# Mutating a minibinder against a bacterial monooxygenase

The starting design was a helical minibinder of 92 residues, modelled against a bacterial monooxygenase.

Target sequence: MYCVMWTYQVPAELTKPAIQKQFTEVADRYPGIPGLIRKYFGFTEDGTSVIGIYLWTSKAAADEFYSPEWIAGVTHRWGAAPVKNEWEVTVVAESAEGKLVIN

Starting binder sequence: GRELTPEEEAEVEEIAEEAAEKQGGSKFKKEKELFKALLTKAFQNNADDLIAAIKKVKVTKAERDALIDKYAESGITEEDILVLLGYAKGPF

Predicted structure:
């Protein structure tokens, strides 16, 4: 499994409630994306940034999704290039199910 | 570039509005207007295949690369083409 985090600076003209409404309105478009296991929509505690955290079945699936046009589109939308942080996921502990997934 | 016909202007507005809907509404109004300016360039260059690709849910790597090869030297930049193709693809 492979995890990717994108961090976006919040534009001065947008409020947290407005962005939260937008997150809710777009969330139903993520189910069915090939290789996407889960996505988290969030805010930093200081309110300066928004975060998308994606859990992928593979790095290849993530790389296919984050195409040059995807990056250009989000850069245009947010007014600046987002910051990427990524890592391999080798173990998952599912606390509610009491299970471990070892990759 | 040439003036758009009223029909072309209506299509630019329709494409931009549908893209904004896919992204959770028109909260980014400045970015929507900039996107419409890029769409206008595509119509002014009679780039029917690029316009058709913008309306697709997904374009292949081969389709994207072919459109860049065809139009990047004709008054539309590679960055403009990437924005046009990516803005309409849905949410971040």
């Amino acid at each position: 499994m492979y995890c990717v985090m994108w961090t976006y600076q919040v534009p001065a003209e947008l409020t947290k409630p407005a962005i939260q409404k937008q997150f809710t309105e777009v969330a139903d478009r993520y189910p069915g994306i090939p290789g996407l296991i889960r996505k988290y929509f969030g805010f930093t505690e200081d309110g300066t940034s928004v975060i998308g955290i994606y859990l992928w079945t593979s790095k290849a699936a993530a790389d296919e999704f984050y195409s040059p046009e995807w990056i250009a589109g989000v850069t245009h939308r947010w007014g600046a290039a987002p910051v990427k942080n990524e890592w391999e996921v080798t173990v998952v502990a599912e606390s509610a199910e009491g299970k471990l997934v070892i990759n | 570039g040439r003036e758009l016909t009223p029909e072309e202007e209506a299509e630019v507005e329709e494409i931009a509005e549908e893209a904004a809907e896919k992204q959770g509404g028109s909260k980014f109004k400045k970015e929507k207007e900039l996107f419409k300016a890029l769409l206008t360039k595509a119509f002014q260059n009679n780039a029917d295949d690029l316009i058709a690709a913008i309306k697709k849910v997904k374009v292949t790597k081969a389709e994207r690369d072919a459109l860049i090869d065809k139009y990047a030297e004709s008054g539309i930049t590679e960055e403009d083409i990437l924005v046009l193709l990516g803005y309409a693809k849905g949410p971040f």

The binder's helix 1 ended beside target Gln22, Arg29 and Arg77, and the following loop laid Phe28 against target Leu14, Gln22 and Arg77. Helix 2 met target His76, while helix 5 ran along target Pro68, Glu69, Ala72 and His76. Binder Arg64 formed a salt bridge with target Glu69, and the tail, Pro91 and Phe92, reached the region around target Tyr30.

All structures and effects on binding described here were computed, not measured. Each variant was made from the best design so far and compared with it.

## Phe28Tyr

Binder Phe28 rested against target Leu14, Gln22 and Arg77. Changing it to tyrosine was predicted to be deleterious. The variant had no reliable pose, but the added hydroxyl may have been hard to accommodate in a partly nonpolar site.

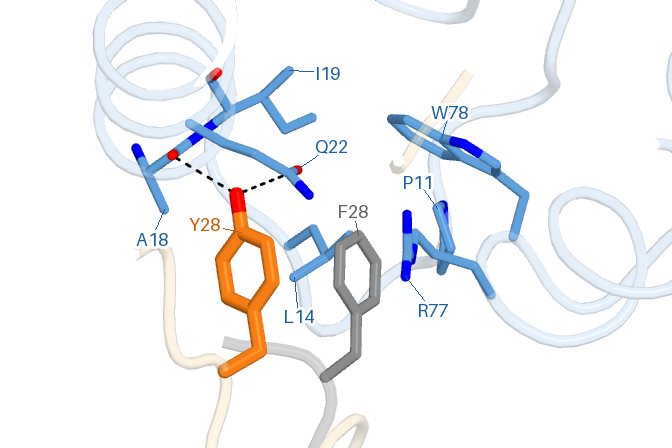
Phe28Tyr near target Leu14, Gln22 and Arg77, with the old side chain in gray, the new one in orange and target residues in blue. Each close-up shows one of several predicted models, with close polar atoms joined by dashes; the text counts only contacts that most of the models share.

## Phe28Leu

The same phenylalanine, between target Leu14, Gln22 and Arg77, was next replaced with leucine. The predicted effect was strongly negative, and the binder could not be placed with confidence. Leucine is nonpolar but smaller and branched, which suggests that the ring's shape mattered.

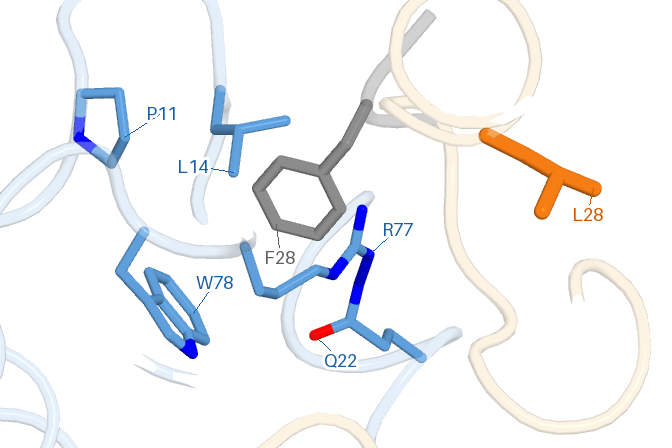
Phe28Leu with target Leu14, Gln22, Arg77 and Trp78.

## Gly25Arg

Gly25, in the same binder loop, only grazed target Glu25. Arginine here was predicted to be highly deleterious, leaving no trustworthy pose. Despite the nearby opposite charge, the loop may have needed the backbone angles that glycine allows.

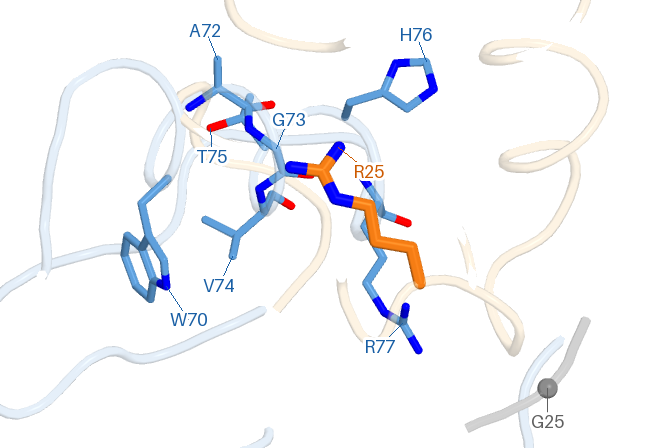
Gly25Arg laid onto the earlier design's pose, with target Trp70 and Ala72 through Arg77.

## Leu82Ala/Phe92Trp

Binder Leu82 lay against target Pro68 and Glu69. Phe92 touched target Tyr8, Phe23 and Trp78, with backbone hydrogen bonds to Tyr30, Lys39 and Tyr54. Together, the mutations had a large negative predicted effect and gave no dependable pose. Lost packing at 82, crowding at 92 or both could have been responsible.

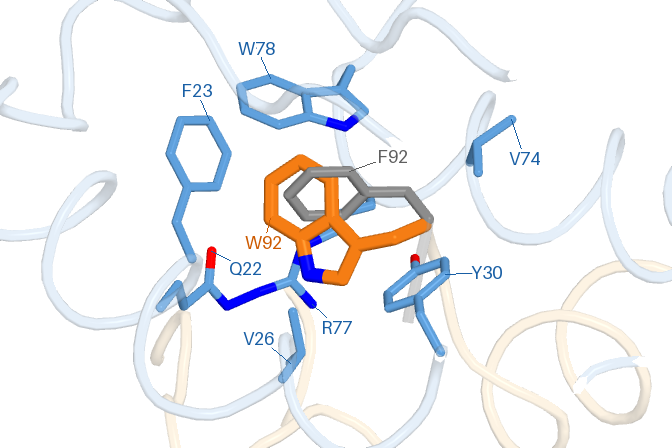
Phe92Trp among target Phe23, Val26, Tyr30 and Trp78.

## Glu31Pro/Leu34Ala

In binder helix 2, Glu31 contacted target His76 and Arg77 and hydrogen-bonded to His76 through the backbone, but sat near the like charge of target Glu13. Leu34 also leaned on His76. The pair was predicted to be beneficial, and this variant became the best design so far.

Pro31 kept the backbone bond and the Arg77 contact, while Ala34 scarcely reached His76. In the tail, Pro91 traded target Arg29 and Tyr30 for Gln22 and Trp78. Relief of charge repulsion and stiffening by proline are plausible reasons, though neither mutation was tested alone.

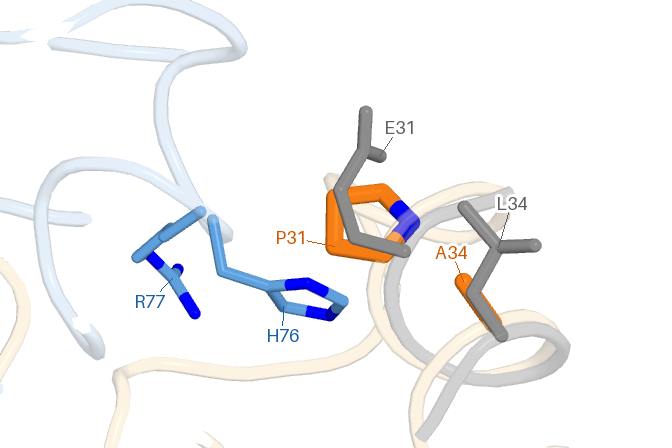
Glu31Pro/Leu34Ala beside target His76 and Arg77.

## Gly24Arg

Binder Gly24 lay just within reach of target Gln22, Glu25, Val26 and Arg77. With arginine in its place, the predicted effect was sharply negative and the pose uncertain. There was probably little room for a side chain.

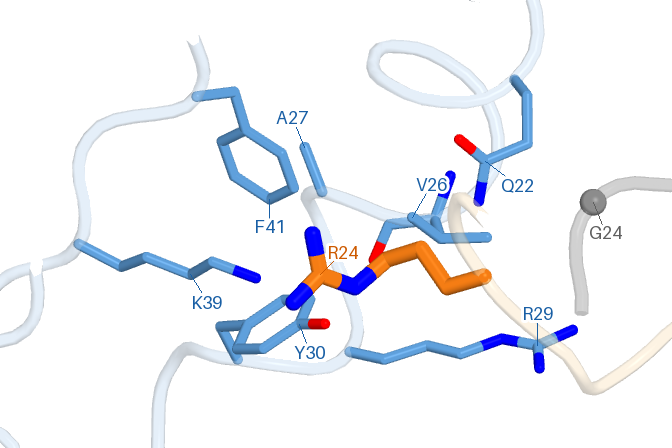
Gly24Arg laid onto the earlier design's pose, near target Gln22, Val26, Arg29 and Tyr30.

## Gln23Asn

At the end of binder helix 1, Gln23 made backbone hydrogen bonds to target Gln22 and Arg77, and its side chain also touched and bonded to Arg77. Shortening it to asparagine was predicted to be beneficial, and the mutation was carried forward.

Asn23 still lay against Arg77, without those hydrogen bonds in this model. Binder Pro31 gained contact with target His76, and binder Tyr87 with Arg77. The shorter amide may have let these neighbors settle closer.

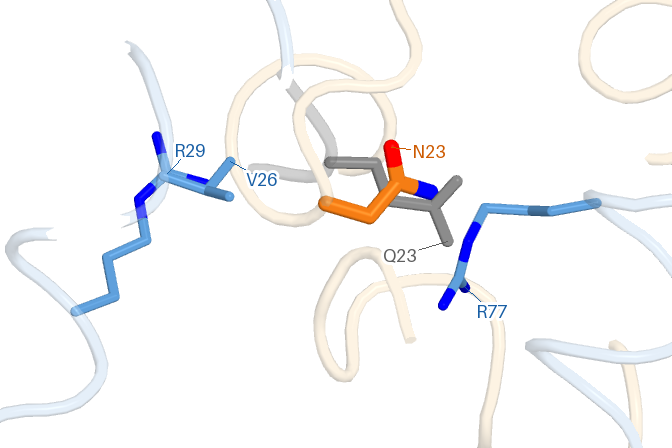
Gln23Asn with target Val26, Arg29 and Arg77.

## Lys27Glu

Binder Lys27 now sat close to another positive charge, target Lys21. Reversing its charge had a positive predicted effect, giving a new best design so far.

Glu27 rested on target Ala18, although binder Tyr87 lost its contacts with target Arg77, and binder Pro91 its bond to target Trp78. No salt bridge appeared in this model, so removal of repulsion is the likelier explanation.

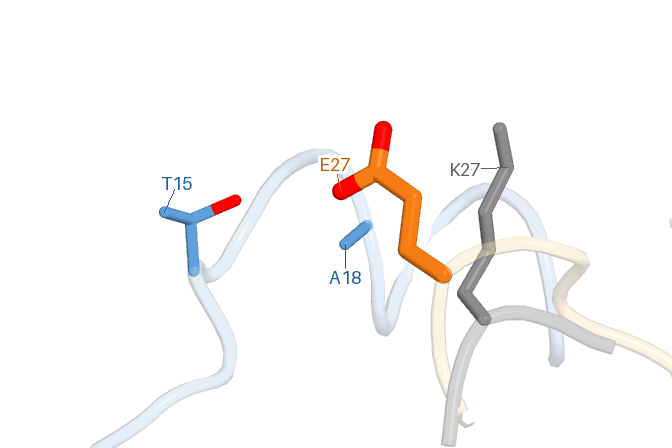
Lys27Glu beside target Thr15 and Ala18.

## Asn23Tyr

In the best design so far, binder Asn23 touched target Arg77 and was modelled with backbone hydrogen bonds to Gln22 and Arg77. Tyrosine was predicted to be strongly deleterious. The binder shifted, Tyr23 moved to target Gly79, and binder Phe28 lost target Gln22. The ring was probably too bulky for the original site, and new contacts from binder Tyr87 and Phe92 did not compensate.

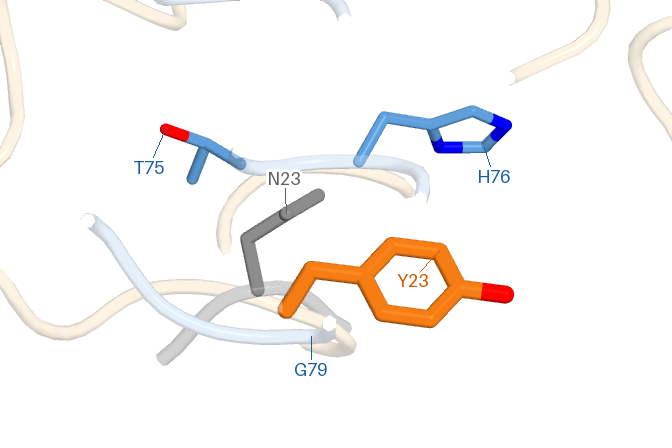
Asn23Tyr with the old binder laid onto the new pose, near target Thr75, His76 and Gly79.

## Pro31Asp

Binder Pro31 nestled against target His76 and Arg77, with a backbone hydrogen bond to His76. Aspartate brought a large negative predicted effect and no convincing pose. It gave up the rigid ring and may have restored the repulsion from target Glu13.

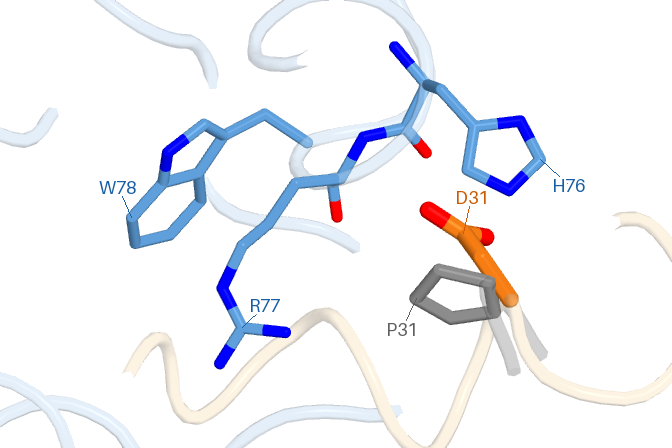
Pro31Asp laid onto the earlier design's pose, beside target His76, Arg77 and Trp78.

## Phe28Tyr revisited

By now binder Phe28 was surrounded by target Leu14, Ile19, Gln22, Arg77 and Trp78. In this background, tyrosine was predicted to be highly deleterious, again without a reliable pose. A more enclosed, nonpolar site would be expected to tolerate a hydroxyl even less.

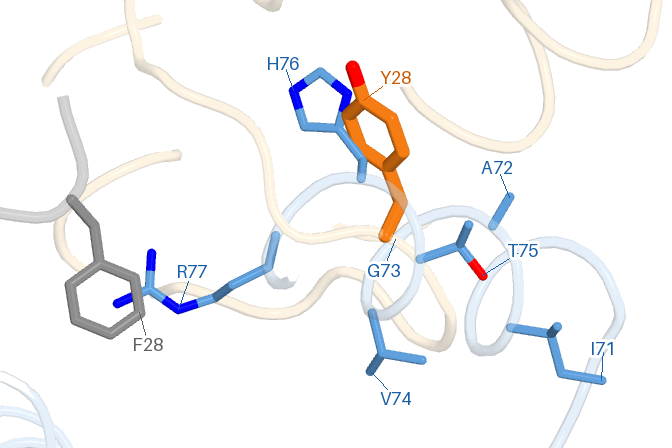
Phe28Tyr laid onto the earlier design's pose, with target Ile71 through Arg77.

## Gly24Thr

Binder Gly24, which skimmed target Gln22, Glu25, Val26 and Arg77, was changed to threonine. The predicted effect was strongly negative, even though Thr24 made contact with Arg77. Since both arginine and threonine fared badly, glycine's small size or backbone freedom seemed important.

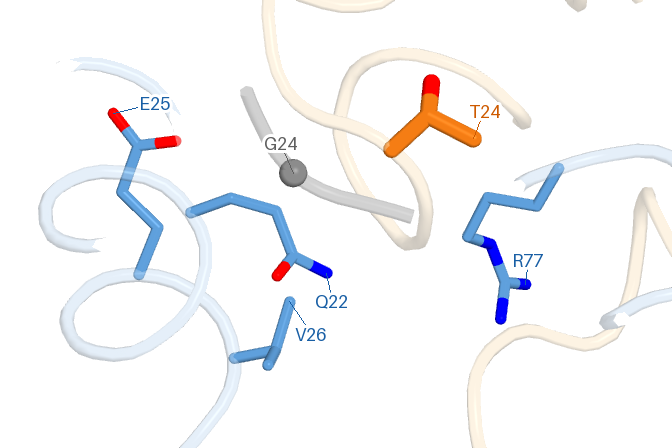
Gly24Thr among target Gln22, Glu25, Val26 and Arg77.

## Phe28Ala/Phe92Asn

Binder Phe28 filled the site lined by target Leu14, Ile19, Gln22, Arg77 and Trp78, while Phe92 now lay against target Arg29. Replacing both rings was predicted to be deleterious.

Ala28 kept only a faint contact with Arg77, whereas Asn92 hydrogen-bonded to the backbone and side chain of Arg29. Emptying the Phe28 site would fit the earlier results there, but the two effects could not be separated.

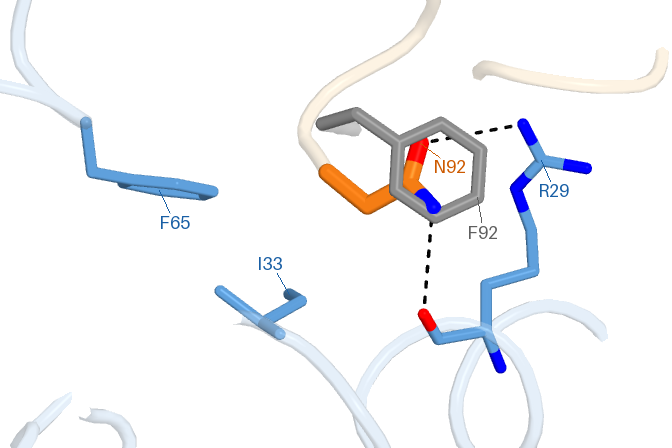
Phe92Asn with target Arg29, Ile33 and Phe65.

## Pro31Val

Valine was tried in place of binder Pro31, the neighbor of target His76 and Arg77. It was predicted to be severely deleterious. The pose shifted and Val31 held no consistent target contact. Similar size and nonpolar character were apparently no substitute for proline's backbone constraint.

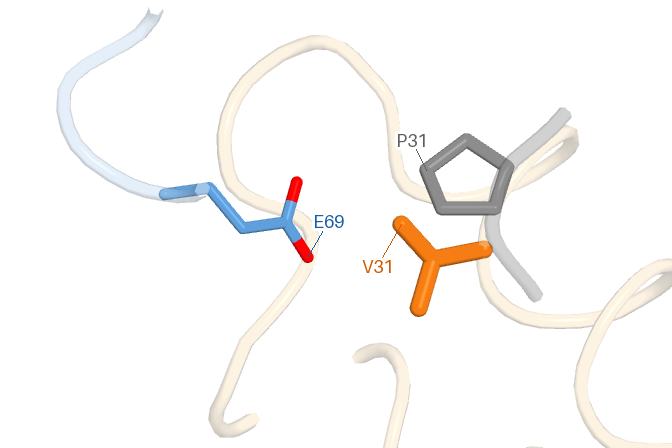
Pro31Val with the old binder laid onto the new pose, showing target Glu69.

## Phe35Leu

Phe35, in binder helix 2, made only glancing contact with target His76. The predicted effect of leucine was large and negative.

Leu35 was equally peripheral, but binder Pro31 lost both its packing and its hydrogen bond with His76. New salt bridges, from binder Glu27 to target Lys21 and binder Lys58 to target Glu64, did not offset the change. Phe35 may have supported the interface indirectly by positioning helix 2.

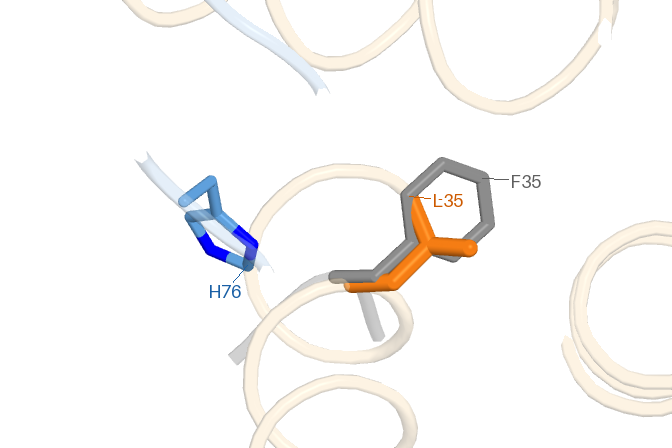
Phe35Leu beside target His76.

## Pro31Tyr

Binder Pro31, set against target His76 and Arg77, was next exchanged for tyrosine. This was predicted to be strongly deleterious, and no credible pose emerged. Acidic, branched and aromatic replacements had all fared poorly, pointing to proline's geometry as the useful feature.

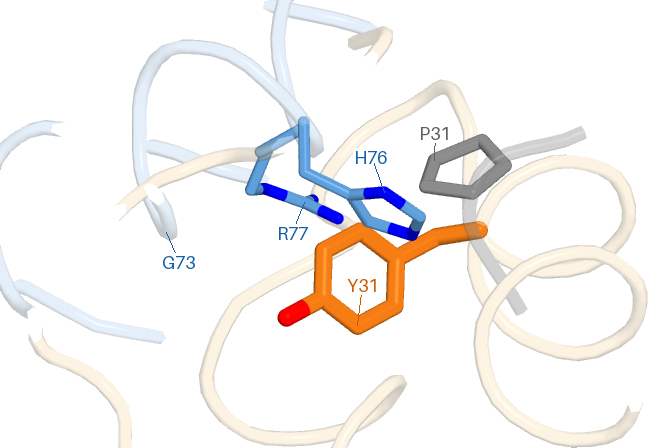
Pro31Tyr laid onto the earlier design's pose, near target Gly73, His76 and Arg77.

## Val83Ile

Val83, in binder helix 5, sat against target Ala72 and His76. Isoleucine was predicted to be neutral and was not carried forward. Ile83 kept the same partners, suggesting that the extra carbon fitted but added little.

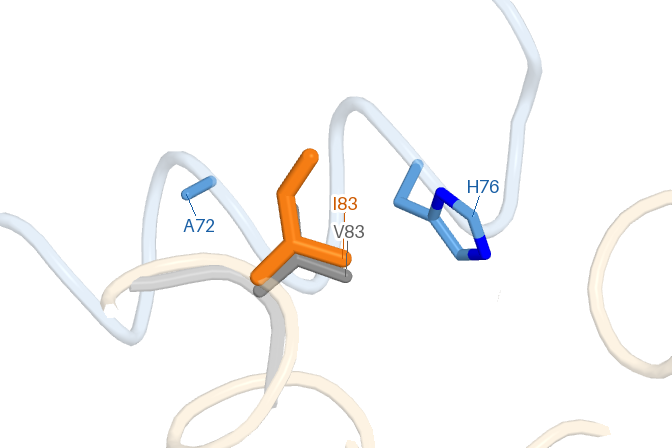
Val83Ile against target Ala72 and His76.

## Lys30Arg

Binder Lys30 lay alongside target Glu13. Arginine had a strongly negative predicted effect and left the pose unresolved. The charge was unchanged, and the contacts do not explain the result.

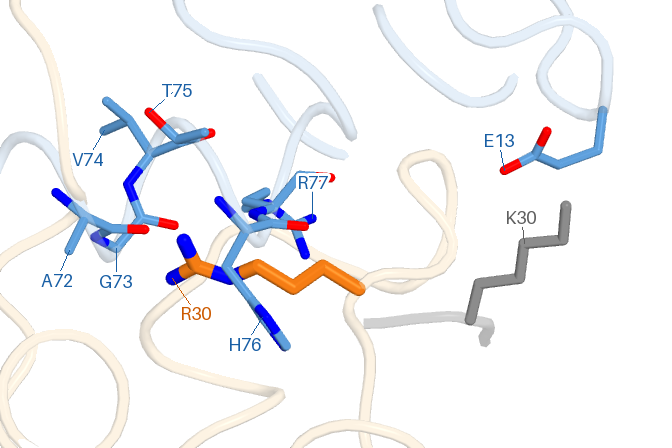
Lys30Arg laid onto the earlier design's pose, with target Glu13 and Ala72 through Arg77.

## Leu85Ile

In the best design so far, Leu85 of binder helix 5 only brushed target Glu69. Isoleucine was predicted to be beneficial and was kept.

Ile85 made fuller contact with Glu69. Binder Tyr87 regained target Arg77 and binder Phe92 reached target Val26, while binder Pro91 lost packing against target Tyr30. Moving the branch nearer the backbone may have seated the helix more snugly.

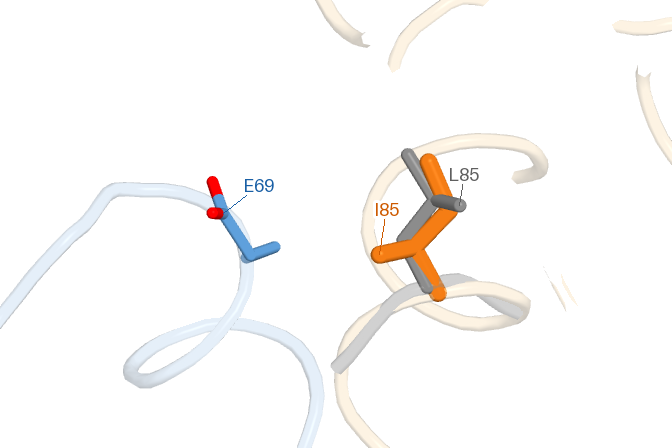
Leu85Ile beside target Glu69.

## The resulting design

The best design overall carried Gln23Asn/Lys27Glu/Glu31Pro/Leu34Ala/Leu85Ile. It was predicted to be a large improvement on the start, and its interface was modelled with confidence.

Final binder sequence: GRELTPEEEAEVEEIAEEAAEKNGGSEFKKPKEAFKALLTKAFQNNADDLIAAIKKVKVTKAERDALIDKYAESGITEEDILVLIGYAKGPF

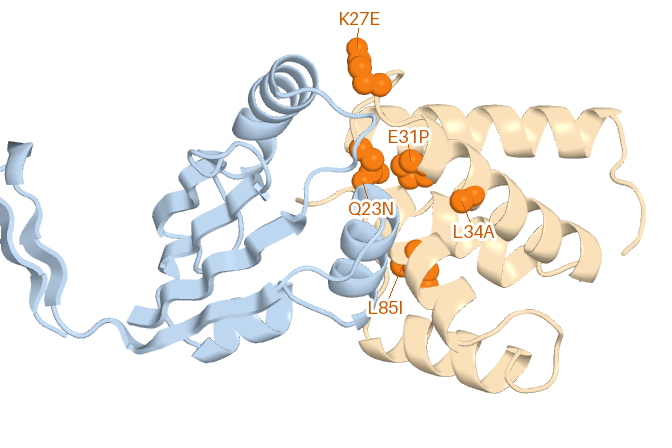
The whole final complex, with the target in pale blue, the binder in pale orange and side chains that differ from the start as orange spheres.

## What this target wants from a binder

The predictions favored a close fit around target His76 and Arg77, supplied by binder Asn23, Phe28, Pro31, Val83 and Tyr87. Position 28 favored phenylalanine, against target Leu14, Arg77 and Trp78, over tyrosine or leucine. Position 31 favored proline, and position 23 a short amide. At position 27, near target Ala18 and Lys21, glutamate was preferred to lysine.

A second patch centered on target Pro68, Glu69 and Ala72. The favored design covered it with aliphatic side chains (Leu82, valine or isoleucine at 83, and Ile85) and a salt bridge from binder Arg64 to Glu69. Binder Pro91 and Phe92 finished near target Tyr30, but their contacts varied between models, so the tail's needs were less certain.

The predictions argued against replacing binder Gly24 or Gly25, adding a large ring at 23, or leaving like charges facing each other. They also favored keeping Lys30 and Phe35, where even conservative mutations were costly despite little direct contact with the target.